# Reading an antibody interface on a putative quinol monooxygenase

The surface this antibody Fv covers is a helical stretch, the loop that follows it and neighboring strand residues, with hydrophobic and charged side chains close together. It belongs to a putative quinol monooxygenase from Sphingomonadaceae.

Target sequence: MHALFLTHSSTPGRRDELEAVWRRHMMPAIDANDGHLVYIYSFGTDPDTVGAFQLYRSKEDADAFVQSPAYLAYLNEARPLLAHDPDVTILEPRWVKGA

Starting design: VH: EVQLVQSGPELKKPGASVKVSCKASGYKGPIHMLNWVRQAPGQGLEWMGWIRPSFGLATYADDFKGRFVFSLDTSVSTAYLQISSLKAEDTAVYYCERLLVPDNWGQGTLVTVSS VL: DIQVTQSPSSLSASVGDRVTITCITSTDIGTNLNWYQQKPGKVPKLLISGASNLQPGVPSRFSGSGSGTDFTLTISSLQPEDVATYYCLQLYDAVFTFGQGTKVEIK

Predicted complex (target, then binder):
Amino acid sequence: MHALFLTHSSTPGRRDELEAVWRRHMMPAIDANDGHLVYIYSFGTDPDTVGAFQLYRSKEDADAFVQSPAYLAYLNEARPLLAHDPDVTILEPRWVKGA
Amino acid sequence: EVQLVQSGPELKKPGASVKVSCKASGYKGPIHMLNWVRQAPGQGLEWMGWIRPSFGLATYADDFKGRFVFSLDTSVSTAYLQISSLKAEDTAVYYCERLLVPDNWGQGTLVTVSS
Amino acid sequence: DIQVTQSPSSLSASVGDRVTITCITSTDIGTNLNWYQQKPGKVPKLLISGASNLQPGVPSRFSGSGSGTDFTLTISSLQPEDVATYYCLQLYDAVFTFGQGTKVEIK
């Protein structure tokens, strides 16, 4: 198993628009992707922050998804809504409950 | 102000190596995606490949597999393109492009390879 | 790899003319296509992302349309400052491809 945690920062007041872009491109692709074991899309307590925890079946599945048409379409449409490039943290799962 | 500043022009002989730098300044957040693009004199833009530093991924277009190596030193926010075994056909302007926020281009680095 | 055929390779038009540049891709890329402008002696500049999304600061006479395999950049009324070479870029997946470019001149 392989985990990612991404943080996206919207420009002020545009987090709902950023979510709409994510729902258009990312959500259907994630839902259809057997390589995603868990995906949690969350609003931060900061009004302009989104966190996305992702558990993949393998590193290869994660690498394939971040190079996928849906991911690139999301980034390309999200760019006017982002304050800066997304932050990515790669994680090695040591214990998992419920997946 | 956000900038990508590339190293100066290089004049090289065939068989030598060159390392082009691309320093990012004024950006908030990490480099998510960075392209390298070649433009030979009088020619169009040619995508060489990209790096995804946070994922540890580098992808090269077929024509650029082998002699061309992309790297990033995060401690100084500087990307590098190294070209080994230079050939006359490598004469071109080499651009770095940071894609997302904002999309921005370096000024280009002319590499001239002549005997 | 996804092939991109851009046409025409060059054109000459009068100030005020409508200019159309096309890119055709070898496979369906949805809307994952960008348009770039490179003025003589300058670095390239992104004009349109995602086939149709005009970038901030780009004049409204520029527009993009299309999805799937057929894409169009339109300049509704050509101006002297629009003399440049225009490129499309397909960015569908791991490997991107520029079109060959279209050189636009006045006259």
């Amino acid at each position: 198993m392989h985990a990612l945690f991404l943080t996206h920062s919207s420009t002020p007041g545009r987090r709902d628009e950023l979510e709409a872009v994510w729902r258009r491109h990312m959500m259907p692709a994630i839902d259809a992707n057997d390589g995603h074991l868990v995906y949690i899309y969350s609003f931060g307590t900061d009004p302009d922050t989104v966190g996305a925890f992702q558990l993949y079946r393998s590193k290869e599945d994660a690498d394939a998804f971040v190079q996928s048409p849906a991911y690139l379409a999301y980034l390309n449409e999200a760019r006017p809504l982002l304050a800066h490039d997304p932050d990515v943290t790669i994680l090695e799962p040591r214990w998992v409950k419920g997946a | 102000e956000v900038q990508l500043v590339q190293s100066g022009p290089e004049l090289k002989k065939p068989g030598a190596s060159v390392k082009v730098s691309c320093k990012a300044s004024g950006y908030k957040g990490p480099i998510h995606m960075l392209n390298w693009v070649r433009q030979a004199p009088g020619q169009g833009l040619e995508w060489m490949g990209w790096i995804r530093p946070s994922f540890g991924l580098a992808t090269y277009a077929d024509d650029f597999k082998g002699r061309f190596v992309f790297s990033l030193d995060t401690s100084v926010s500087t990307a590098y393109l190294q070209i080994s075994s230079l050939k006359a056909e490598d004469t071109a302007v080499y651009y770095c492009e940071r894609l997302l926020v904002p999309d921005n281009w370096g000024q280009g680095t002319l590499v001239t390879v002549s005997s | 790899d996804i092939q991109v055929t851009q046409s025409p390779s060059s054109l000459s038009a009068s100030v005020g003319d409508r200019v159309t540049i096309t890119c055709i891709t070898s496979t369906d890329i949805g809307t994952n296509l960008n348009w770039y402008q490179q003025k003589p002696g300058k670095v390239p500049k992104l004009l349109i992302s995602g086939a149709s999304n005009l970038q901030p600061g780009v004049p409204s006479r520029f527009s993009g349309s299309g999805s799937g395999t057929d894409f169009t950049l339109t300049i509704s009324s050509l101006q002297p400052e629009d003399v440049a070479t225009y490129y499309c870029l397909q960015l569908y997946d791991a490997v991107f491809t520029f079109g060959q470019g279209t050189k636009v001149e006045i006259k």

Nothing here is measured: the structures are predicted, and each effect on binding is a computational judgment of the modelled interface. Numbering runs sequentially along each chain. Antibody residues are marked heavy or light, and all others are the target's. Each mutant is compared with the baseline, the best design so far.

## 1. Heavy histidine 32 to arginine

This CDR-H1 histidine hydrogen-bonds to target Tyr71, makes a backbone hydrogen bond with Asp85, and rests against Asp85 and Pro86. With an aspartate so close, does a positive charge help?

The modelled interface deteriorates sharply. The mutant cannot be placed on the target with confidence, so its contacts are unknown. Arginine may be too long for a site that fits a compact ring.

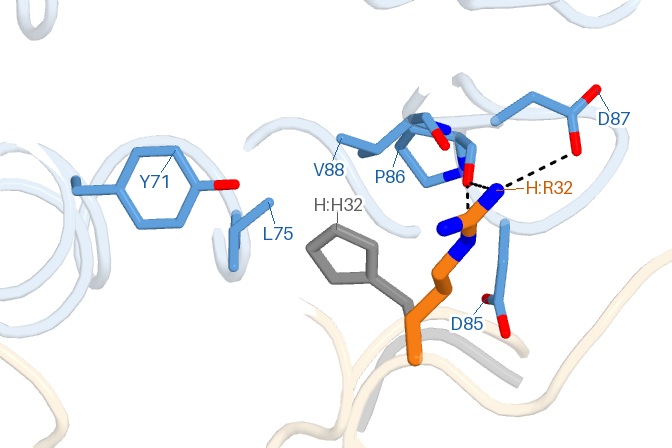
Heavy histidine 32 to arginine near Tyr71, Asp85 and Pro86, with the old side chain gray, the new one orange and target residues blue. Dashes in these pictures mark polar contacts in a single prediction; only those that persist from model to model count as bonds in the text.

## 2. Heavy glycine 29 to leucine, light glycine 50 to leucine

Heavy Gly29 in CDR-H1 has no consistent target contact, and light Gly50 in CDR-L2 grazes Asn76. What does added bulk do?

The calculation strongly disfavors the pair. Light Leu50 meets Ala73, Asn76 and Glu77, while heavy Leu29 finds no steady partner. Heavy Pro30 loses Asp87, and heavy Val101 loses Leu82 and His84. Either leucine could be shifting the fit.

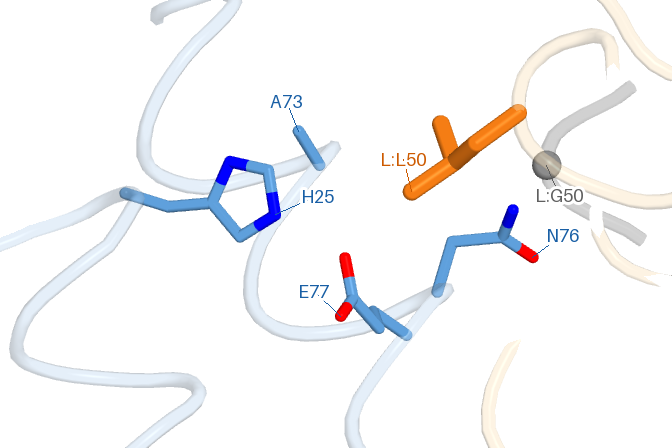
Light glycine 50 to leucine, with target Ala73, Asn76 and Glu77.

## 3. Heavy aspartate 103 to asparagine

This CDR-H3 aspartate forms a salt bridge with target Arg79. How much is its charge worth?

Predicted affinity is essentially unchanged. The asparagine only brushes Arg79, suggesting that the bridge contributes little, perhaps because water competes for both charges.

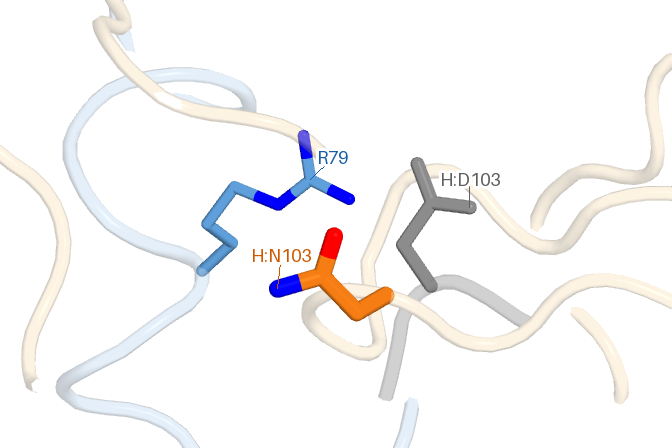
Heavy aspartate 103 to asparagine, beside target Arg79.

## 4. Heavy methionine 33 to leucine, light tyrosine 92 to phenylalanine

Heavy Met33 in CDR-H1 lightly touches Leu72, Leu75 and Asp85, and light Tyr92 in CDR-L3 lies against Pro69. Do conservative changes register?

The predicted effect is neutral. Heavy Leu33 grazes Leu72, heavy His32 gains Leu75, and light Phe92 keeps Pro69, a contact that apparently needs no hydroxyl.

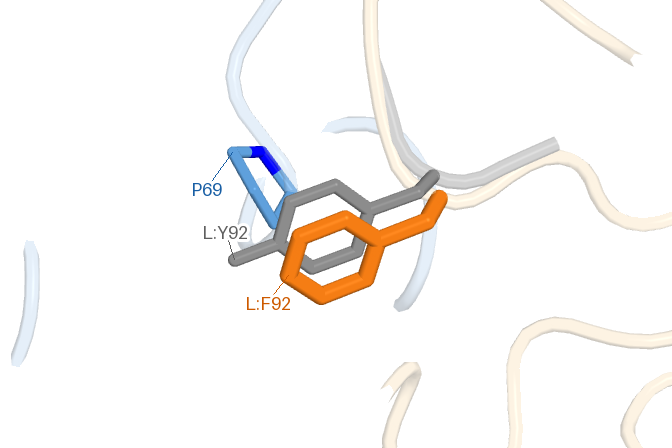
Light tyrosine 92 to phenylalanine, beside target Pro69.

## 5. Heavy valine 101 to glycine

In CDR-H3, this valine contacts target Arg79, Leu82 and His84 and makes a backbone hydrogen bond with Asp85. What follows when its side chain goes?

The modelled interface improves, and this mutant becomes the baseline. Glycine scarcely reaches Arg79, but heavy Tyr27 now meets Asp85 and light Leu91 meets Asn76. A smaller, more flexible residue may let the surrounding loops settle closer.

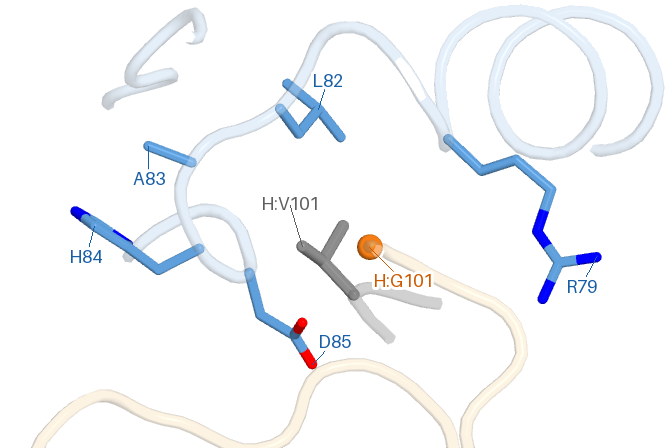
Heavy valine 101 to glycine, with target Arg79, Leu82, His84 and Asp85.

## 6. Heavy arginine 52 to methionine

This CDR-H2 arginine hydrogen-bonds to the backbone of target Val66. How does a nonpolar chain compare?

Predicted affinity increases, and the change is kept. Methionine lies against Val66 and Tyr71, and heavy Phe55 regains Leu4, though heavy Pro30 loses Asp85 and light Asn32 loses its bond to the Pro69 backbone. This hydrophobic patch probably accepts a neutral chain more readily than a charge.

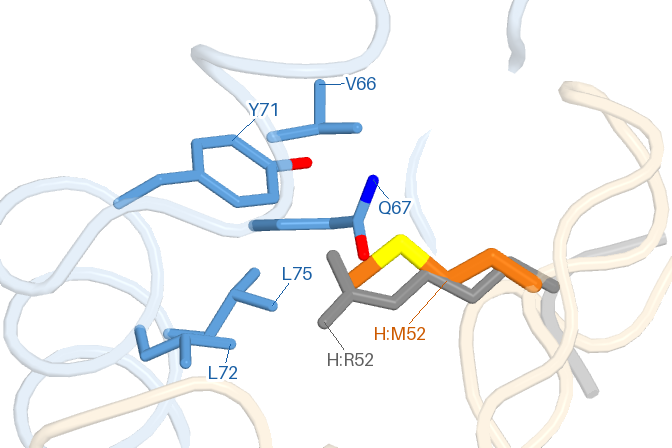
Heavy arginine 52 to methionine, with target Val66 and Tyr71.

## 7. Light serine 49 to proline

This framework serine just touches target Asn76. What does a rigid ring do here?

The calculation shows no real preference, so serine stays. Proline reaches Arg79 and light Asn32 recovers its Pro69 bond, while heavy Met52 loses Tyr71. These shifts may cancel.

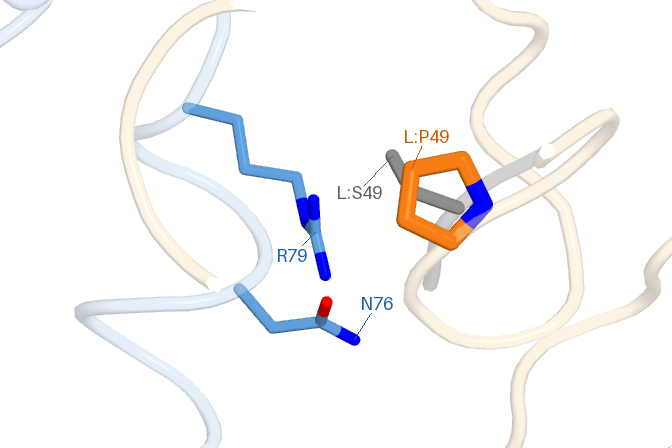
Light serine 49 to proline, with target Asn76 and Arg79.

## 8. Heavy leucine 100 to glycine

This CDR-H3 leucine nestles among target Leu75, Leu82, Asp85 and Pro86. How does a second glycine in the loop fare?

Predicted affinity holds about level, and leucine stays. Its contacts fade, heavy Tyr27 loses Asp85, and heavy Met52 loses Tyr71. Possibly in compensation, heavy Asp103 bridges to Arg79, light Asn32 bonds to Pro69, and light Pro56 reaches Pro80.

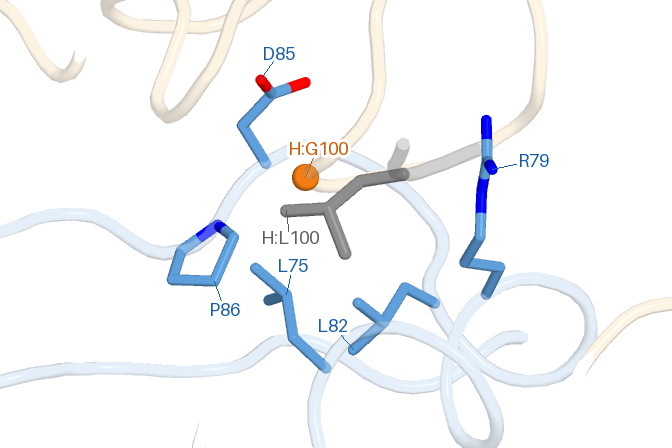
Heavy leucine 100 to glycine, with target Leu75, Leu82, Asp85 and Pro86.

## 9. Heavy leucine 99 to phenylalanine, light leucine 91 to isoleucine

Heavy Leu99 in CDR-H3 touches Leu75 and makes a backbone hydrogen bond with Arg79, while light Leu91 in CDR-L3 touches Asn76. Does reshaping them matter?

The pair is favored by the calculation and joins the baseline. Both positions keep their contacts and heavy Phe99 adds Asn76, although heavy Tyr27 loses packing against Asp85 and light Asn32 leaves Ala73. The pair may cover the helix more snugly, but neither change can be credited alone.

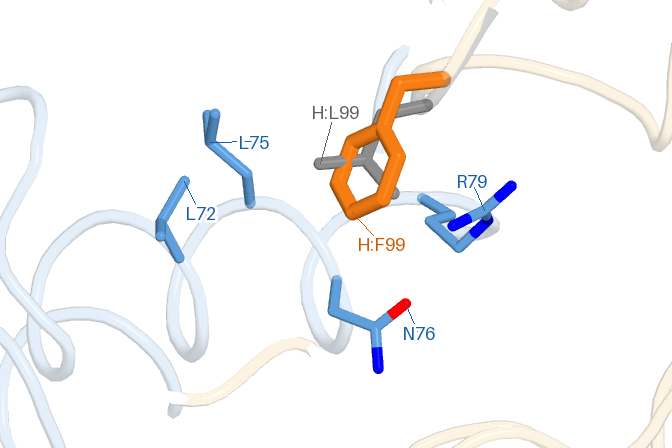
Heavy leucine 99 to phenylalanine, with target Leu75, Asn76 and Arg79.

## 10. Heavy proline 102 to isoleucine, light glycine 30 to glutamate

Neither heavy Pro102 in CDR-H3 nor light Gly30 in CDR-L1 steadily touches the target. Can such positions influence the result?

The predicted effect is positive, and both changes are carried forward. Heavy Ile102 lies against Arg79 and Pro80, heavy Arg98 packs against Asp85, and heavy Met52 loses Tyr71. Light Glu30 finds no steady partner. Isoleucine's nonpolar contact is a plausible cause, though it is not tested alone.

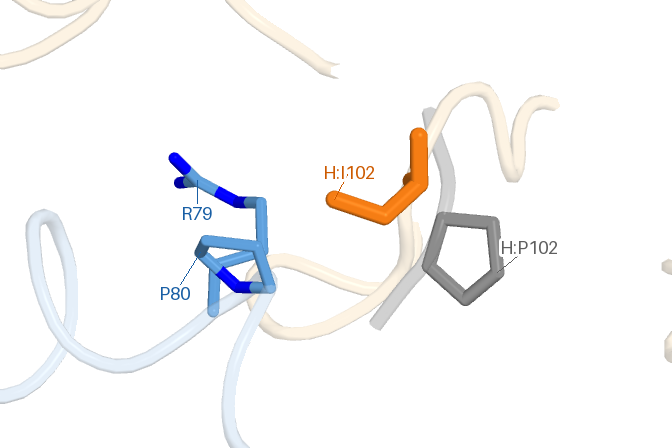
Heavy proline 102 to isoleucine, with target Arg79 and Pro80.

## 11. Heavy histidine 32 to lysine, light tyrosine 92 to phenylalanine

Heavy His32 bonds to Tyr71 and Asp85 and sits against Leu75, Asp85 and Pro86, while light Tyr92 touches Pro69. Can a slimmer cation stand in?

Predicted affinity decreases. Lysine keeps the hydrogen bonds but loses Leu75 and Pro86, and light Phe92 keeps Pro69. Heavy Phe99 gains packing on Arg79, and light Ala94 on Gln67. Since light Phe92 is tolerated in mutant 4, suspicion falls on losing the histidine ring.

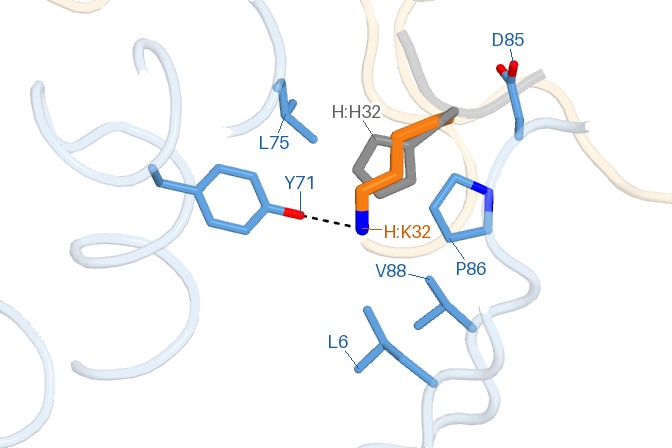
Heavy histidine 32 to lysine, with target Tyr71, Leu75, Asp85 and Pro86.

## 12. Heavy arginine 98 to tyrosine, heavy leucine 100 to lysine

In CDR-H3, heavy Arg98 forms a salt bridge with Asp85, and heavy Leu100 contacts Leu75, Leu82, Asp85 and Pro86. Can the positive charge move along the loop?

The predicted effect is strongly negative. The tyrosine hydrogen-bonds to Asp85, and the lysine lies against His84 and Asp85. Heavy Glu97 gains a bridge to Arg79, but heavy Phe99 loses its backbone bond there and heavy Ile102 loses Arg79 and Pro80. Glycine is tolerated at heavy 100, so the lost Asp85 bridge or a misplaced lysine seems likelier than lost leucine packing.

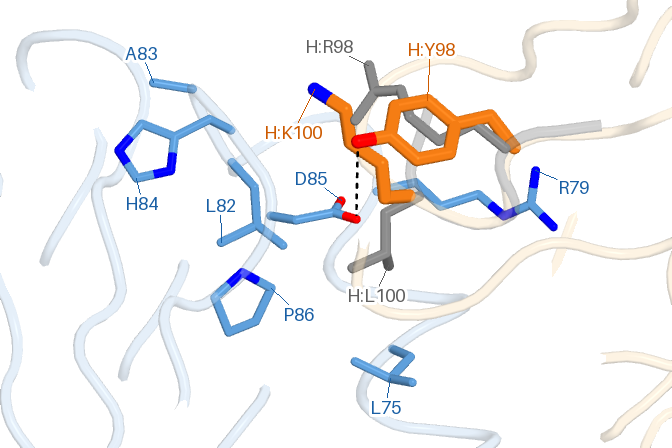
Heavy arginine 98 to tyrosine and leucine 100 to lysine, with target Arg79, His84 and Asp85.

## 13. Heavy tyrosine 27 to histidine

This CDR-H1 tyrosine leans on target His84 and hydrogen-bonds to the Asp85 backbone. Will a smaller ring serve?

The modelled interface is about as good, and tyrosine stays. Histidine packs against Asp85, while heavy Pro30 loses that contact. The tyrosine's particular interactions appear dispensable.

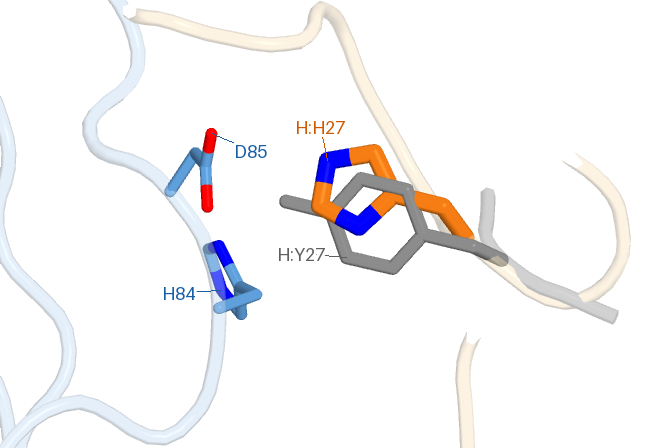
Heavy tyrosine 27 to histidine, with target His84 and Asp85.

## 14. Heavy serine 54 to leucine, light glycine 50 to alanine

Heavy Ser54 in CDR-H2 touches Val88, and light Gly50 grazes Asn76. What do larger side chains bring?

Predicted affinity hardly moves, so neither is kept. Heavy Leu54 adds Asp87, and light Ala50 meets Glu77. Heavy His32 bonds to the Pro86 backbone, heavy Thr59 bonds to Gln67, and heavy Met52 regains Tyr71. The contacts do not explain the flat result.

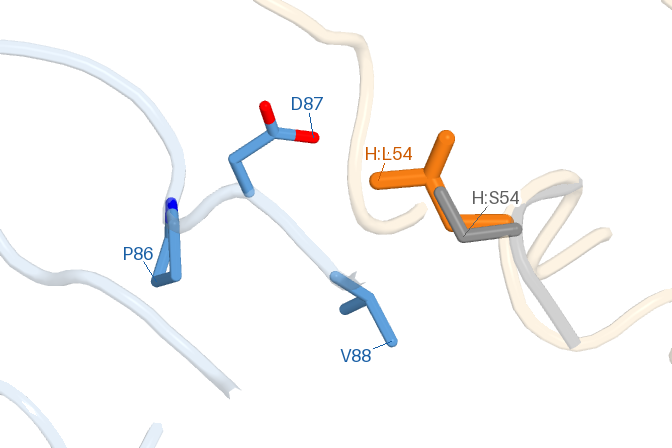
Heavy serine 54 to leucine, with target Asp87 and Val88.

## 15. Light serine 49 to aspartate, light phenylalanine 96 to tyrosine

Light Ser49 skims Asn76 and Arg79, while light Phe96 in CDR-L3 rests on Leu72. Is added polarity welcome?

The pair is heavily disfavored by the calculation. The aspartate forms no bridge to Arg79, and the tyrosine only brushes Leu72. Heavy Tyr27, Phe55 and Arg98 lose packing on His84, Leu4 and Asp85, respectively. Either new polar group might be poorly accommodated.

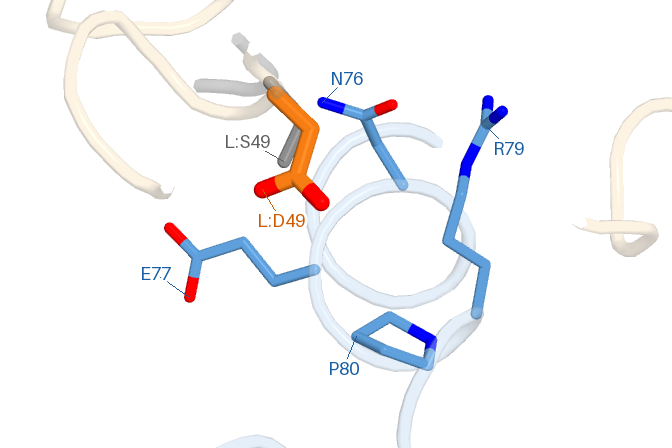
Light serine 49 to aspartate, with target Asn76, Glu77 and Arg79.

## 16. Light asparagine 53 to tyrosine

This CDR-L2 asparagine makes glancing contact with target Glu77. Does a longer reach count?

The predicted effect is negligible, and asparagine stays. Tyrosine does lie against Glu77, but covering a charged residue at the rim probably earns little.

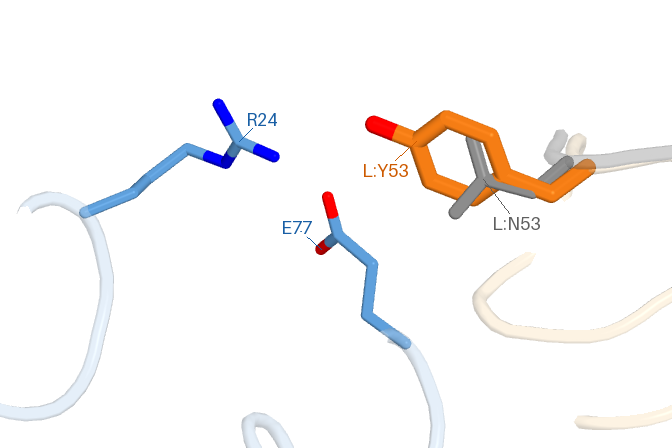
Light asparagine 53 to tyrosine, with target Arg24 and Glu77.

## 17. Light alanine 94 to arginine

This CDR-L3 alanine lightly contacts target Gln67 and Leu72. What does a long, charged chain do?

Predicted affinity stays much the same, and the baseline stands. Arginine rests against Gln67 without a salt bridge, suggesting room for it but little reward.

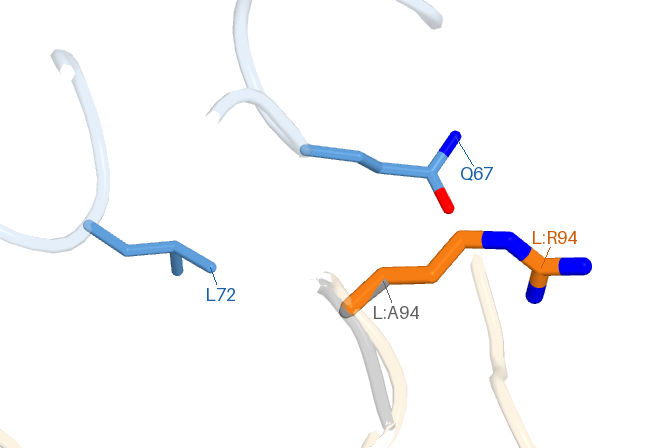
Light alanine 94 to arginine, with target Gln67 and Leu72.

## What the target wants from a binder

The best design is mutant 10, which carries heavy Met52, Phe99, Gly101 and Ile102 with light Glu30 and Ile91. Its interface is confidently modelled, and the calculation favors it far above the start.

Final design: VH: EVQLVQSGPELKKPGASVKVSCKASGYKGPIHMLNWVRQAPGQGLEWMGWIMPSFGLATYADDFKGRFVFSLDTSVSTAYLQISSLKAEDTAVYYCERFLGIDNWGQGTLVTVSS VL: DIQVTQSPSSLSASVGDRVTITCITSTDIETNLNWYQQKPGKVPKLLISGASNLQPGVPSRFSGSGSGTDFTLTISSLQPEDVATYYCLQIYDAVFTFGQGTKVEIK

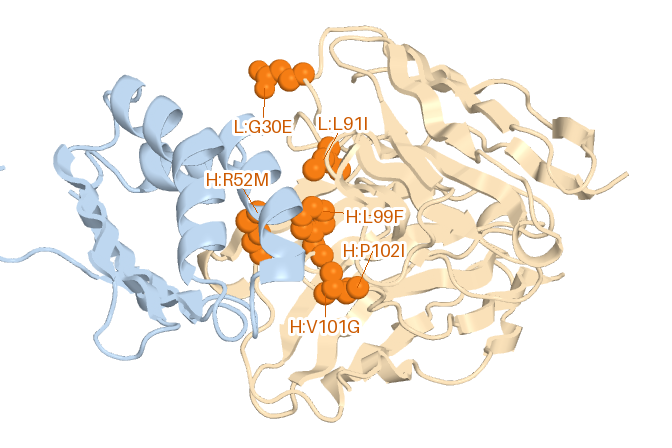
The final complex, with the target pale blue, the binder pale orange and side chains that differ from the start as orange spheres.

The predictions favor histidine at heavy 32, between target Tyr71, Asp85 and Pro86, and glycine over valine at heavy 101. Arginine at heavy 98, paired with Asp85, looks worth keeping, although it is never changed alone.

Elsewhere they lean toward nonpolar side chains. Methionine at heavy 52 joins heavy Phe55 on the patch around Val66. Along the helical stretch, heavy Phe99 and light Ile91 cover Leu75 and Asn76, heavy Ile102 covers Arg79 and Pro80, and light Phe96 covers Leu72, though these are assessed only in pairs. Extra contact with Gln67 or Glu77 brings no predicted gain.

The calculation argues against long cations at heavy 32. It also disfavors three combinations: leucines at heavy 29 and light 50, tyrosine at heavy 98 with lysine at heavy 100, and aspartate at light 49 with tyrosine at light 96.